# Designing a Minibinder Against a DUF4873 Protein, One Step at a Time

## The chemical problem

The target is a DUF4873 domain-containing protein from Pseudonocardia, and the binder is a small helical protein of 79 residues. The site is chemically mixed. Arg24, Arg41, Arg80 and Arg82 of the target make much of it positive, while Asp2 to Asp5, Asp74 and Asp76 supply negative patches. Between them lie the greasy Val26 and Val28 and a ridge of Pro75, Pro77 and Trp78. A binder has to answer charge with charge and still cover the nonpolar ground.

Both the structures and the binding outcomes described here are computed; none has been measured.

Target sequence: MDEDDYAGPATVEVAGRELAVWARMVAVFEPTDGQTHWSGRLNSDHTLHELLDGSSTEITLRTTDGRATGKIGDPDPWGRYRVTGTGHPPFPPAPFPPAPVPLS

Starting binder sequence: PSERLRLRALKQVEKIMKESGTVSARNLAEFERLIKRYEKSGSVNDFIRAMNFAMKVAKSERLRKELYLHFDGIEDLLQ

Predicted starting complex, target first:
């Protein structure tokens, strides 16, 4: 079952540079604060590692149909980066699916 | 070695759980205890126990989707 709300190419804007990355992203509306929260996993990228050099910083993440500012954090054991933000995500919203039971 | 990568993965899970704000302090303390148990043993079984606990207590849709997103590839750490 596909659980990602977006999987595909994206552009990360950081430190005055634009880098093409592969991104998987999810977004969830939180009734308690009335905002949508989104999170993404960016595939490993040598240039991104050099620009960040282990720092956490603000970035802009962009796809064909959206853009959003967020924060990028430390890479995981596979060298992939976690990005997070609030508000409209940097990708188009998924269609309203029926509330399905997850299929194996 | 894989033992250190497993610990880094568990620490990342802990960070995500803490930042979500949806896991009780009691459950976070238990997860931390399971991480320390793995850190001492280095065993894959203790790693699996810790990961299963995290998935059990991650009840919010937001937390579950985020954990699923960031755990793709976890099977590489089980060898």
């Amino acid at each position: 079952m596909d659980e990602d709300d977006y999987a595909g190419p994206a552009t990360v804007e950081v430190a005055g540079r634009e880098l093409a990355v592969w991104a998987r992203m999810v977004a969830v509306f939180e009734p308690t604060d009335g905002q949508t929260h989104w999170s993404g996993r960016l595939n490993s990228d040598h240039t991104l590692h050099e620009l960040l050099d282990g720092s956490s910083t603000e970035i802009t993440l962009r796809t064909t149909d959206g853009r959003a500012t967020g924060k990028i954090g430390d890479p995981d054991p596979w060298g992939r980066y976690r990005v997070t933000g609030t508000g409209h995500p940097p990708f188009p919203p998924a269609p309203f699916p029926p509330a399905p039971v997850p299929l194996s | 070695p894989s033992e250190r990568l497993r610990l880094r993965a568990l620490k990342q899970v802990e960070k995500i759980m803490k930042e979500s704000g949806t896991v009780s302090a009691r459950n976070l303390a238990e997860f931390e205890r399971l991480i320390k148990r793995y850190e001492k043993s280095g065993s894959v079984n203790d790693f699996i126990r810790a990961m299963n606990f995290a998935m059990k207590v991650a009840k919010s849709e937001r937390l579950r989707k985020e954990l699923y997103l960031h755990f793709d590839g976890i099977e590489d750490l089980l060898q």

In the starting design, helix 1 faces the proline ridge and Arg82, helix 4 crosses the strands, and the loop after it reaches the arginines. This is the first working design.

## Step 1: Asp72→Glu

This edit to the binder's loop is predicted to bind worse, so Asp72 stays. Asp72 forms salt bridges with target Arg24 and Arg41, and its backbone hydrogen-bonds to Arg80. Glutamate keeps the negative charge on a longer side chain, but the modelled complex does not settle into a reliable arrangement. Charge alone would not predict this loss, and the contacts do not explain it.

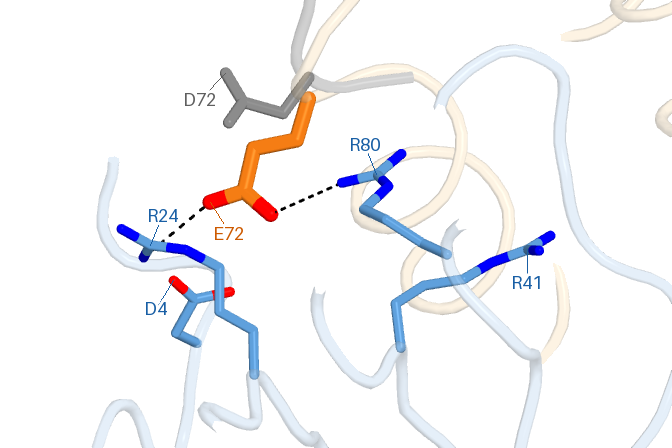
Asp72→Glu near target residues Asp4, Arg24, Arg41 and Arg80, with the old side chain in gray, the new one in orange and the target in blue. The close-ups each come from a single predicted structure, whose polar contacts are dashed; the discussion ignores those that don't recur across predictions.

## Step 2: Leu5→Trp, Lys65→Tyr and Asp76→Tyr

Together, these three edits are disfavored by the calculation, and the working design is unchanged. Leu5, on helix 1, rests against target Pro77. Lys65, on helix 4, pairs with Asp5, lies along Val26 and Val28, and hydrogen-bonds to the backbone of Ala27. Asp76, on helix 5, only grazes Trp78. No dependable pose shows what the three aromatics do instead. Losing the lysine's positive charge beside Asp5 may contribute, but the edits cannot be separated.

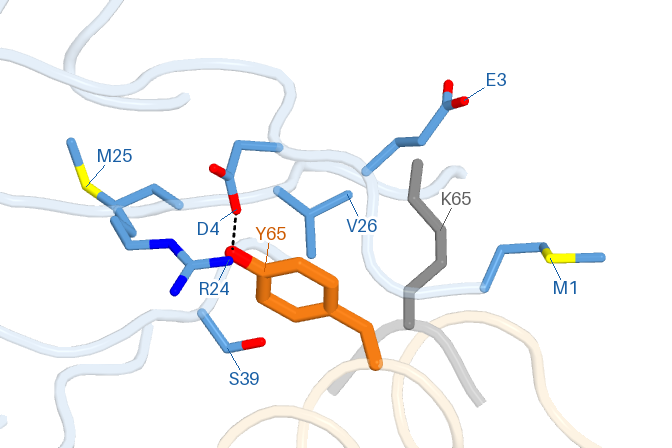
Lys65→Tyr near target residues Met1, Glu3, Asp4, Arg24, Met25, Val26 and Ser39.

## Step 3: Lys65→Leu

Predicted affinity hardly moves with this single edit, and the working design keeps Lys65. Leucine still touches target Val26 but gives up the salt bridge to Asp5, the contact with Val28 and the hydrogen bond to the backbone of Ala27. Nearby, the binder's His70 also loses its contacts with Ser39, Arg41 and Arg82. So many losses might suggest a weaker binder, and the contacts do not show what makes up for them.

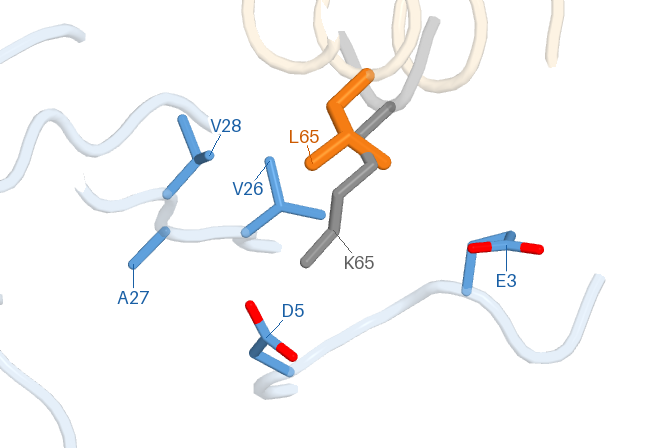
Lys65→Leu near target residues Glu3, Asp5, Val26, Ala27 and Val28.

## Step 4: Leu5→Phe, Ile16→Val and Leu77→Phe

This trio of nonpolar swaps brings a predicted loss, and none is carried forward. In the working design, Leu5 covers target Pro77, Ile16 on helix 1 lies against Arg82, and Leu77 on helix 5 meets Trp78. All three replacements remain nonpolar, so polarity does not account for the result. The model gives no trustworthy placement for the new side chains, and the loss cannot be assigned to any one of them.

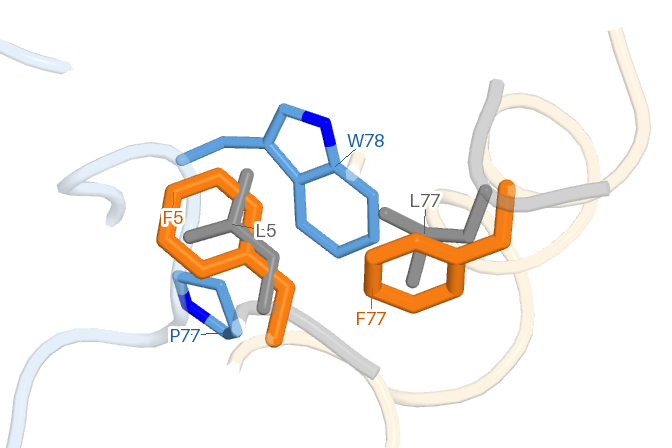
Leu5→Phe and Leu77→Phe near target residues Pro77 and Trp78.

## Step 5: Ile16→Lys

With lysine here, the design is expected to be a weaker binder, and Ile16 remains. The isoleucine offers a nonpolar surface to the side chain of target Arg82. Lysine would bring a positive charge towards a positive residue, and that repulsion is a likely reason for the loss. The new complex has no reliable pose in which to check it.

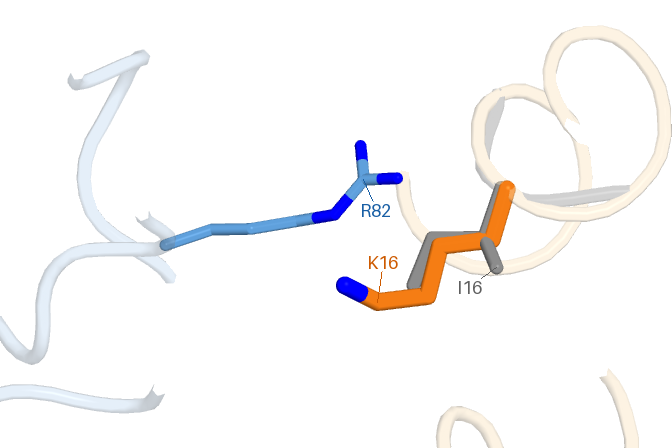
Ile16→Lys near target residue Arg82, with the variant laid onto the earlier design's pose.

## Step 6: Gln12→Asn, Asp72→Gly and Gly73→Asn

The combination is predicted to bind worse, leaving the working design as it was. Gln12, on helix 1, touches target Asp76, and asparagine is a shorter version of it. Asp72 holds Arg24 and Arg41 through its charge, and glycine has no side chain with which to do so. Gly73 makes only slight contact with Trp78. The missing acid is a plausible contributor, though the three edits arrive together and the modelled interface is unsettled.

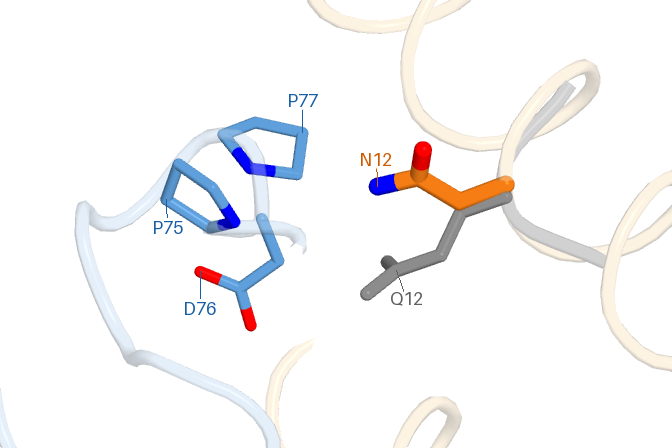
Gln12→Asn near target residues Pro75, Asp76 and Pro77.

## Step 7: Glu66→Asp, Leu69→Ile and Asp72→Ser

These edits leave predicted affinity about level, and the working design does not change. Glu66, on helix 4, starts with a hydrogen bond to target Ser39 and a salt bridge to Arg82; Asp66 gives up Ser39 but pairs with both Arg41 and Arg82. Leu69 lies over Arg24, Gly40 and Arg41, whereas Ile69 shifts to Met25, Val26 and Arg41 and adds a backbone hydrogen bond to Arg80. Ser72 replaces salt bridges with hydrogen bonds to Arg24 and Arg80. Gains and losses may roughly cancel, but the separate effects are hidden.

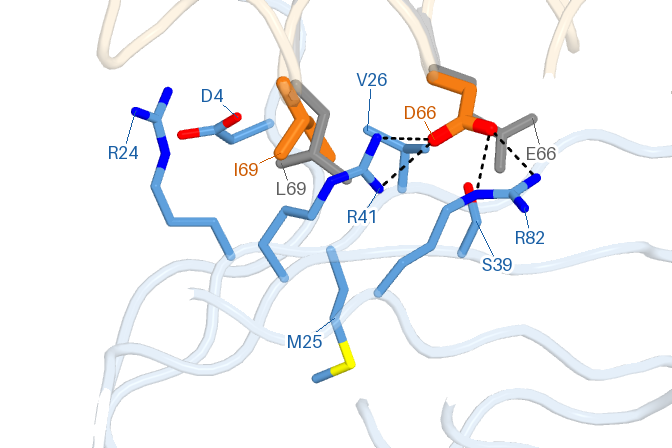
Glu66→Asp and Leu69→Ile near target residues Asp4, Arg24, Met25, Val26, Ser39, Arg41 and Arg82.

## Step 8: Lys65→Glu

Reversing the charge at this position gives a predicted loss, so Lys65 stays. The lysine pairs with target Asp5 while its chain runs along Val26 and Val28. Glutamate would set negative against negative, which probably disfavors it. Leucine, which carries no charge, was roughly neutral here. No firm pose is available for the glutamate.

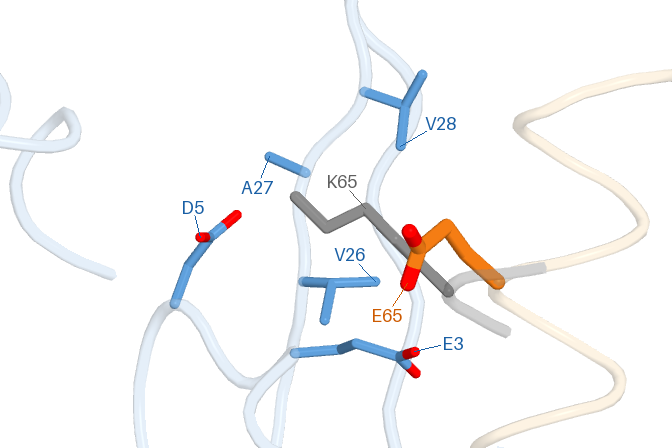
Lys65→Glu near target residues Glu3, Asp5, Val26, Ala27 and Val28.

## Step 9: Gln12→Phe

This edit is strongly favored by the calculation, and Phe12 enters the working design. Glutamine touched only target Asp76; phenylalanine reaches Pro75, Asp76, Pro77 and Arg82. Its larger, nonpolar ring likely suits the proline surface better. Around it, Ala9 now meets Pro77, and His70 hydrogen-bonds to Asp76. Lys65 loses its salt bridge to Asp5 and Glu66 its hydrogen bond to Ser39, yet the large predicted gain stands.

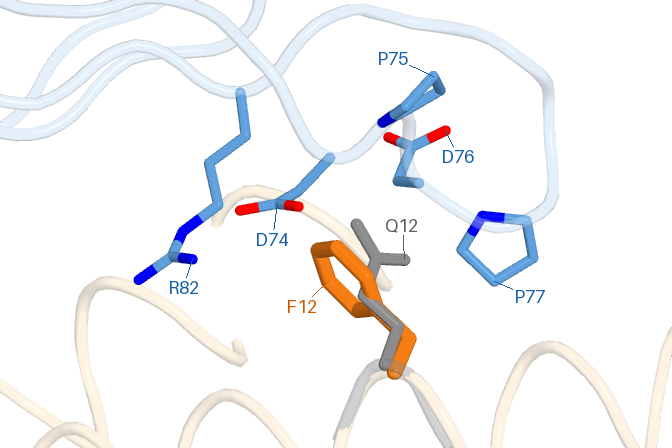
Gln12→Phe near target residues Asp74, Pro75, Asp76, Pro77 and Arg82.

## Step 10: Glu61→Asp

There is no clear change in predicted binding, and Glu61 is retained. This helix 4 residue rests against target Val28, and the shorter aspartate does the same. The charge and the contact both persist, which fits the flat result.

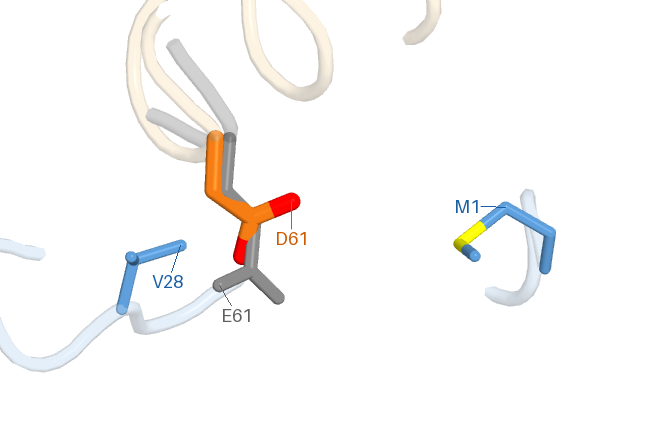
Glu61→Asp near target residues Met1 and Val28.

## Step 11: Leu5→Phe, Ala9→Gly and Arg64→Ala

The set is predicted to bind far worse and is not carried forward. Phe5 keeps target Pro77 and adds Trp78, while Gly9 all but loses the contact that Ala9 made with Pro77. Position 64 has no lasting target contact before or after. Elsewhere, His70 leaves Asp76 and Asp72 loses a salt bridge to Arg80. Glycine's missing side chain may matter, but no single edit can be blamed.

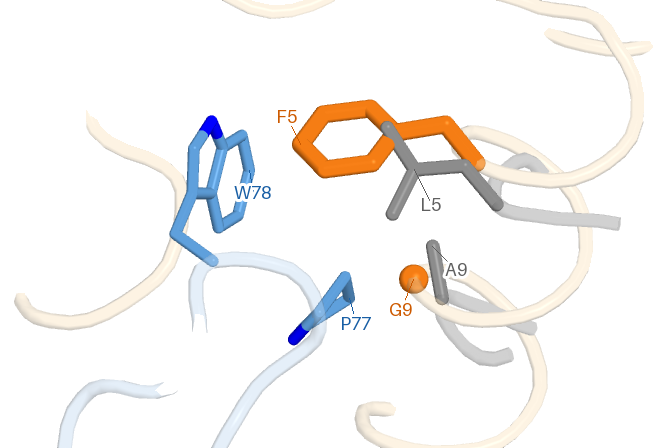
Leu5→Phe and Ala9→Gly near target residues Pro77 and Trp78.

## Step 12: Ala9→Leu

Predicted affinity rises sharply, and Leu9 joins Phe12 in the working design. Alanine touched target Pro77 alone; leucine covers both Pro77 and Trp78. A larger nonpolar side chain on this nonpolar ridge is the likely benefit. The binder's Phe71 gives up its own contact with Trp78, and Asp72 exchanges its salt bridge with Arg80 for a backbone hydrogen bond to the same residue.

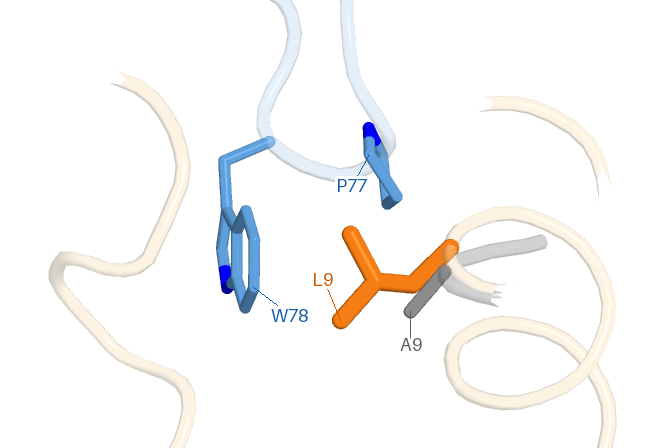
Ala9→Leu near target residues Pro77 and Trp78.

## Step 13: Arg8→Ile, Phe12→Lys and Asp72→Arg

This combination brings a large predicted loss, and all three original residues remain. Arg8, on helix 1, lies on target Pro77 and hydrogen-bonds to its backbone. Phe12 spans Pro75, Asp76 and Arg82, and Asp72 pairs with Arg24 and Arg41. Arginine at position 72 would meet those arginines with like charge, a probable part of the problem. The pose is unreliable, however, and the three effects are entangled.

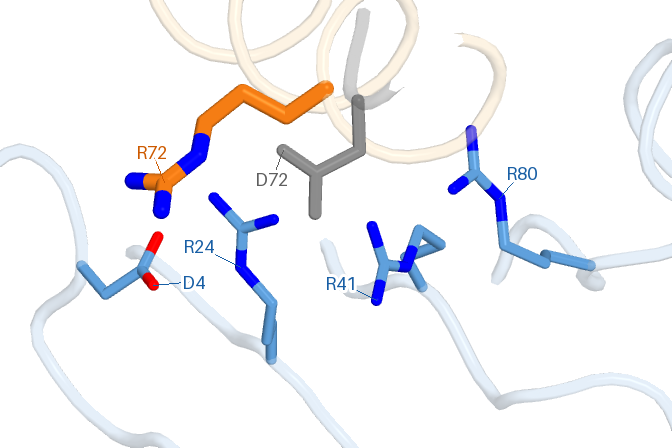
Asp72→Arg near target residues Asp4, Arg24, Arg41 and Arg80, with the variant laid onto the earlier design's pose.

## Step 14: Phe12→Pro, His70→Asp and Asp72→Phe

Again the calculation strongly disfavors the set, and the working design stands. His70, on helix 4, touches target Arg41, Asp76 and Arg82, with hydrogen bonds to Asp76 and, through its backbone, to Arg80. Aspartate there would place a negative charge near Asp76, while Phe72 removes one that pairs with Arg24 and Arg41. Phe12 is lost from the ridge as well. Any of these could contribute; without a settled model, their shares are unknown.

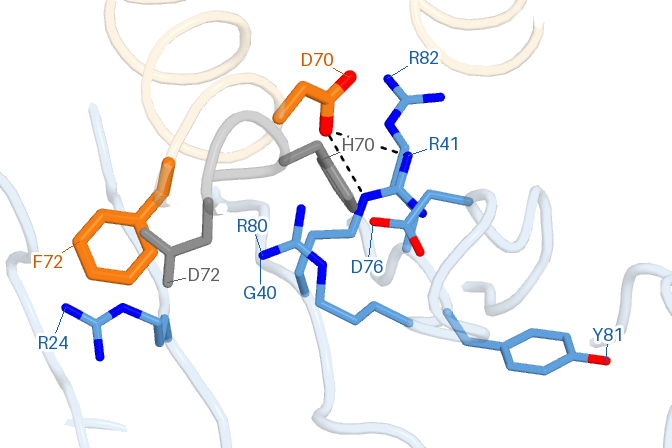
His70→Asp and Asp72→Phe near target residues Arg24, Gly40, Arg41, Asp76, Arg80, Tyr81 and Arg82.

## Step 15: Phe12→Gln

Putting glutamine back at this position is expected to give a much weaker binder, so Phe12 is kept. Gln12 hydrogen-bonds to the backbone of target Asp74 and still touches Asp76, but the contacts with Pro75 and Arg82 disappear. Asp72 regains a salt bridge to Arg80, without rescuing the prediction. The likely reason is the lost nonpolar, aromatic surface, now tested by itself in both directions.

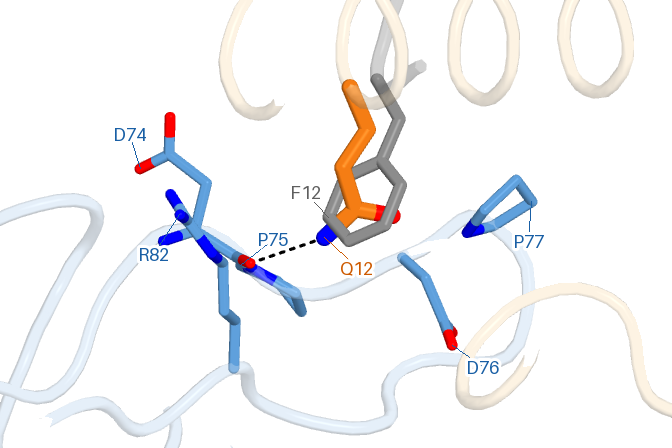
Phe12→Gln near target residues Asp74, Pro75, Asp76, Pro77 and Arg82.

## Step 16: Phe31→Tyr, Tyr68→Arg and Asp72→Glu

The trio is predicted to bind better, and all three edits enter the working design. Position 31, on helix 2, has no lasting target contact either way. Tyr68, on helix 4, had none either, but Arg68 touches target Asp2 and Glu3, forms salt bridges with Asp2 and Asp4, and hydrogen-bonds to the backbone of Glu3. It also sits near the like-charged Arg24. Glu72 keeps Arg24 and Arg41 and adds a salt bridge to Arg80. Opposite charges plausibly drive the gain, but its division among the edits is unknown. Glu72 alone was unfavorable in the starting design.

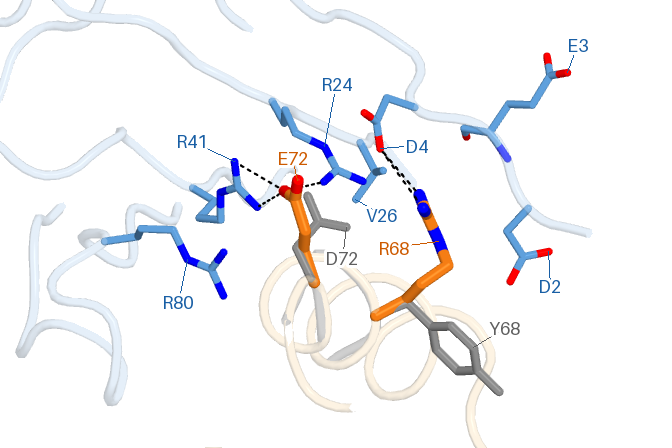
Tyr68→Arg and Asp72→Glu near target residues Asp2, Glu3, Asp4, Arg24, Val26, Arg41 and Arg80.

## Step 17: Arg62→Leu

The calculation sees little difference, and Arg62 remains. This helix 4 arginine lies against target Val28 and His37 and hydrogen-bonds to His37. Leucine keeps both contacts without the hydrogen bond. Meanwhile, Glu66 gains a hydrogen bond to Ser39, and Leu69 trades Ser39 for Arg41. The retained nonpolar contact may be enough to hold the prediction level.

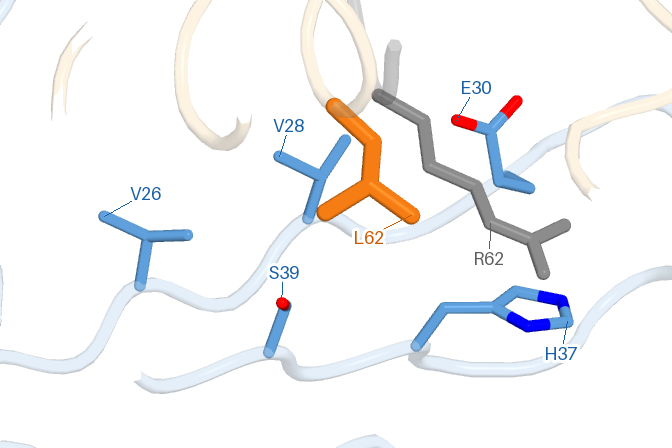
Arg62→Leu near target residues Val26, Val28, Glu30, His37 and Ser39.

## Step 18: Ile16→Val

Predicted binding stays about the same, and Ile16 is kept. Valine is slightly smaller but equally nonpolar, and it holds the contact with target Arg82. That similarity is consistent with the result.

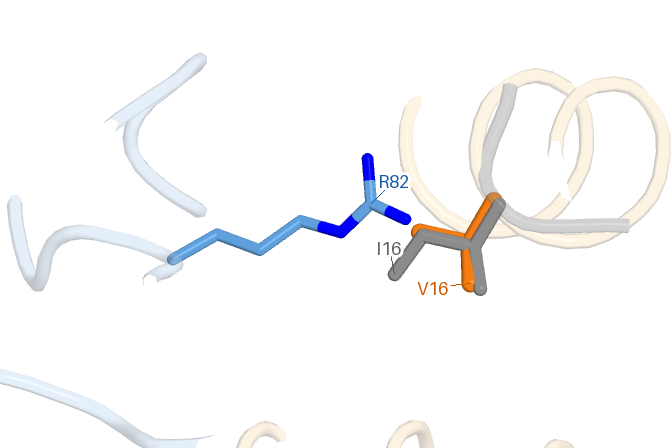
Ile16→Val near target residue Arg82.

## Step 19: Leu5→Phe, Arg68→Met and Glu72→Pro

These edits together produce a large predicted loss, and the working design keeps its residues. Phe5 adds target Trp78 to Pro77, and Phe12 gains Pro77, but Leu77 loses Trp78. Met68 makes only faint contact with Met1 and Asp2, while Pro72 has no lasting contact at all. Two charged side chains that answered the target's acids and arginines are gone, a likely cause, though the edits are not isolated.

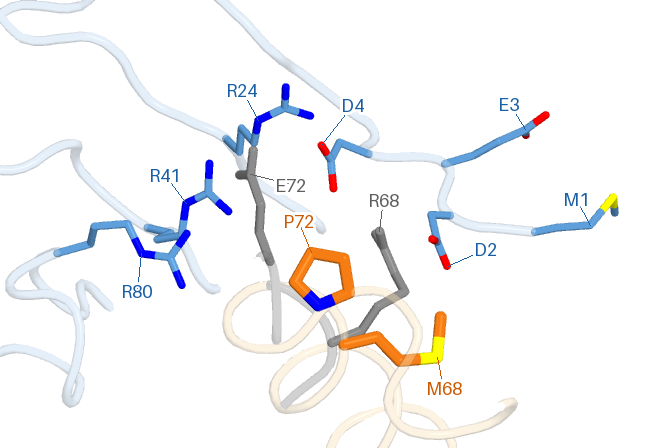
Arg68→Met and Glu72→Pro near target residues Met1, Asp2, Glu3, Asp4, Arg24, Arg41 and Arg80.

## The final design

The best design is the one reached at Step 16. It differs from the start by Ala9→Leu, Gln12→Phe, Phe31→Tyr, Tyr68→Arg and Asp72→Glu, and is predicted to bind far better than the starting design.

Final binder sequence: PSERLRLRLLKFVEKIMKESGTVSARNLAEYERLIKRYEKSGSVNDFIRAMNFAMKVAKSERLRKELRLHFEGIEDLLQ

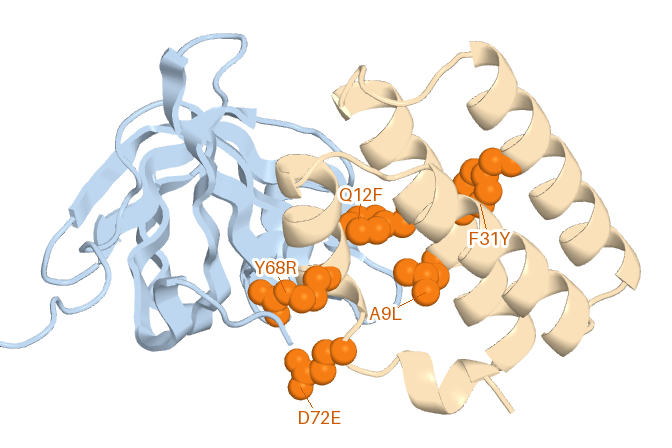
The whole final complex, with the target in pale blue, the binder in pale orange and the side chains that differ from the start as orange spheres.

## What this target wants from a binder

The predictions most clearly favor nonpolar bulk on helix 1 against the target's Pro75, Pro77 and Trp78. Position 12 wants a phenylalanine: glutamine is much worse in a direct swap, and lysine and proline appear only in losing combinations. Position 9 favors leucine over alanine. Position 16, facing Arg82, accepts isoleucine or valine but not lysine. Leu5 is best left alone for now, since its aromatic replacements appear only in losing sets.

On helix 4 and the following loop, charge should oppose charge. Arginine at 68 suits the acidic stretch from Asp2 to Asp4, and an acid at 72 suits Arg24, Arg41 and Arg80, although both lessons rest partly on combined edits. The choice between aspartate and glutamate at 72 seems to depend on the rest of the design. Serine there was tolerated in one combination, while glycine, arginine, phenylalanine and proline all came in losing ones.

Position 65 tolerates lysine or leucine but disfavors glutamate near Asp5. Positions 61 and 62 are forgiving of the swaps tried. His70 bridges Asp76 and the arginines, and its only replacement, aspartate, came within a losing set. Above all, the predictions advise against trading nonpolar cover on the ridge for polarity, or placing like charges together where a salt bridge could form.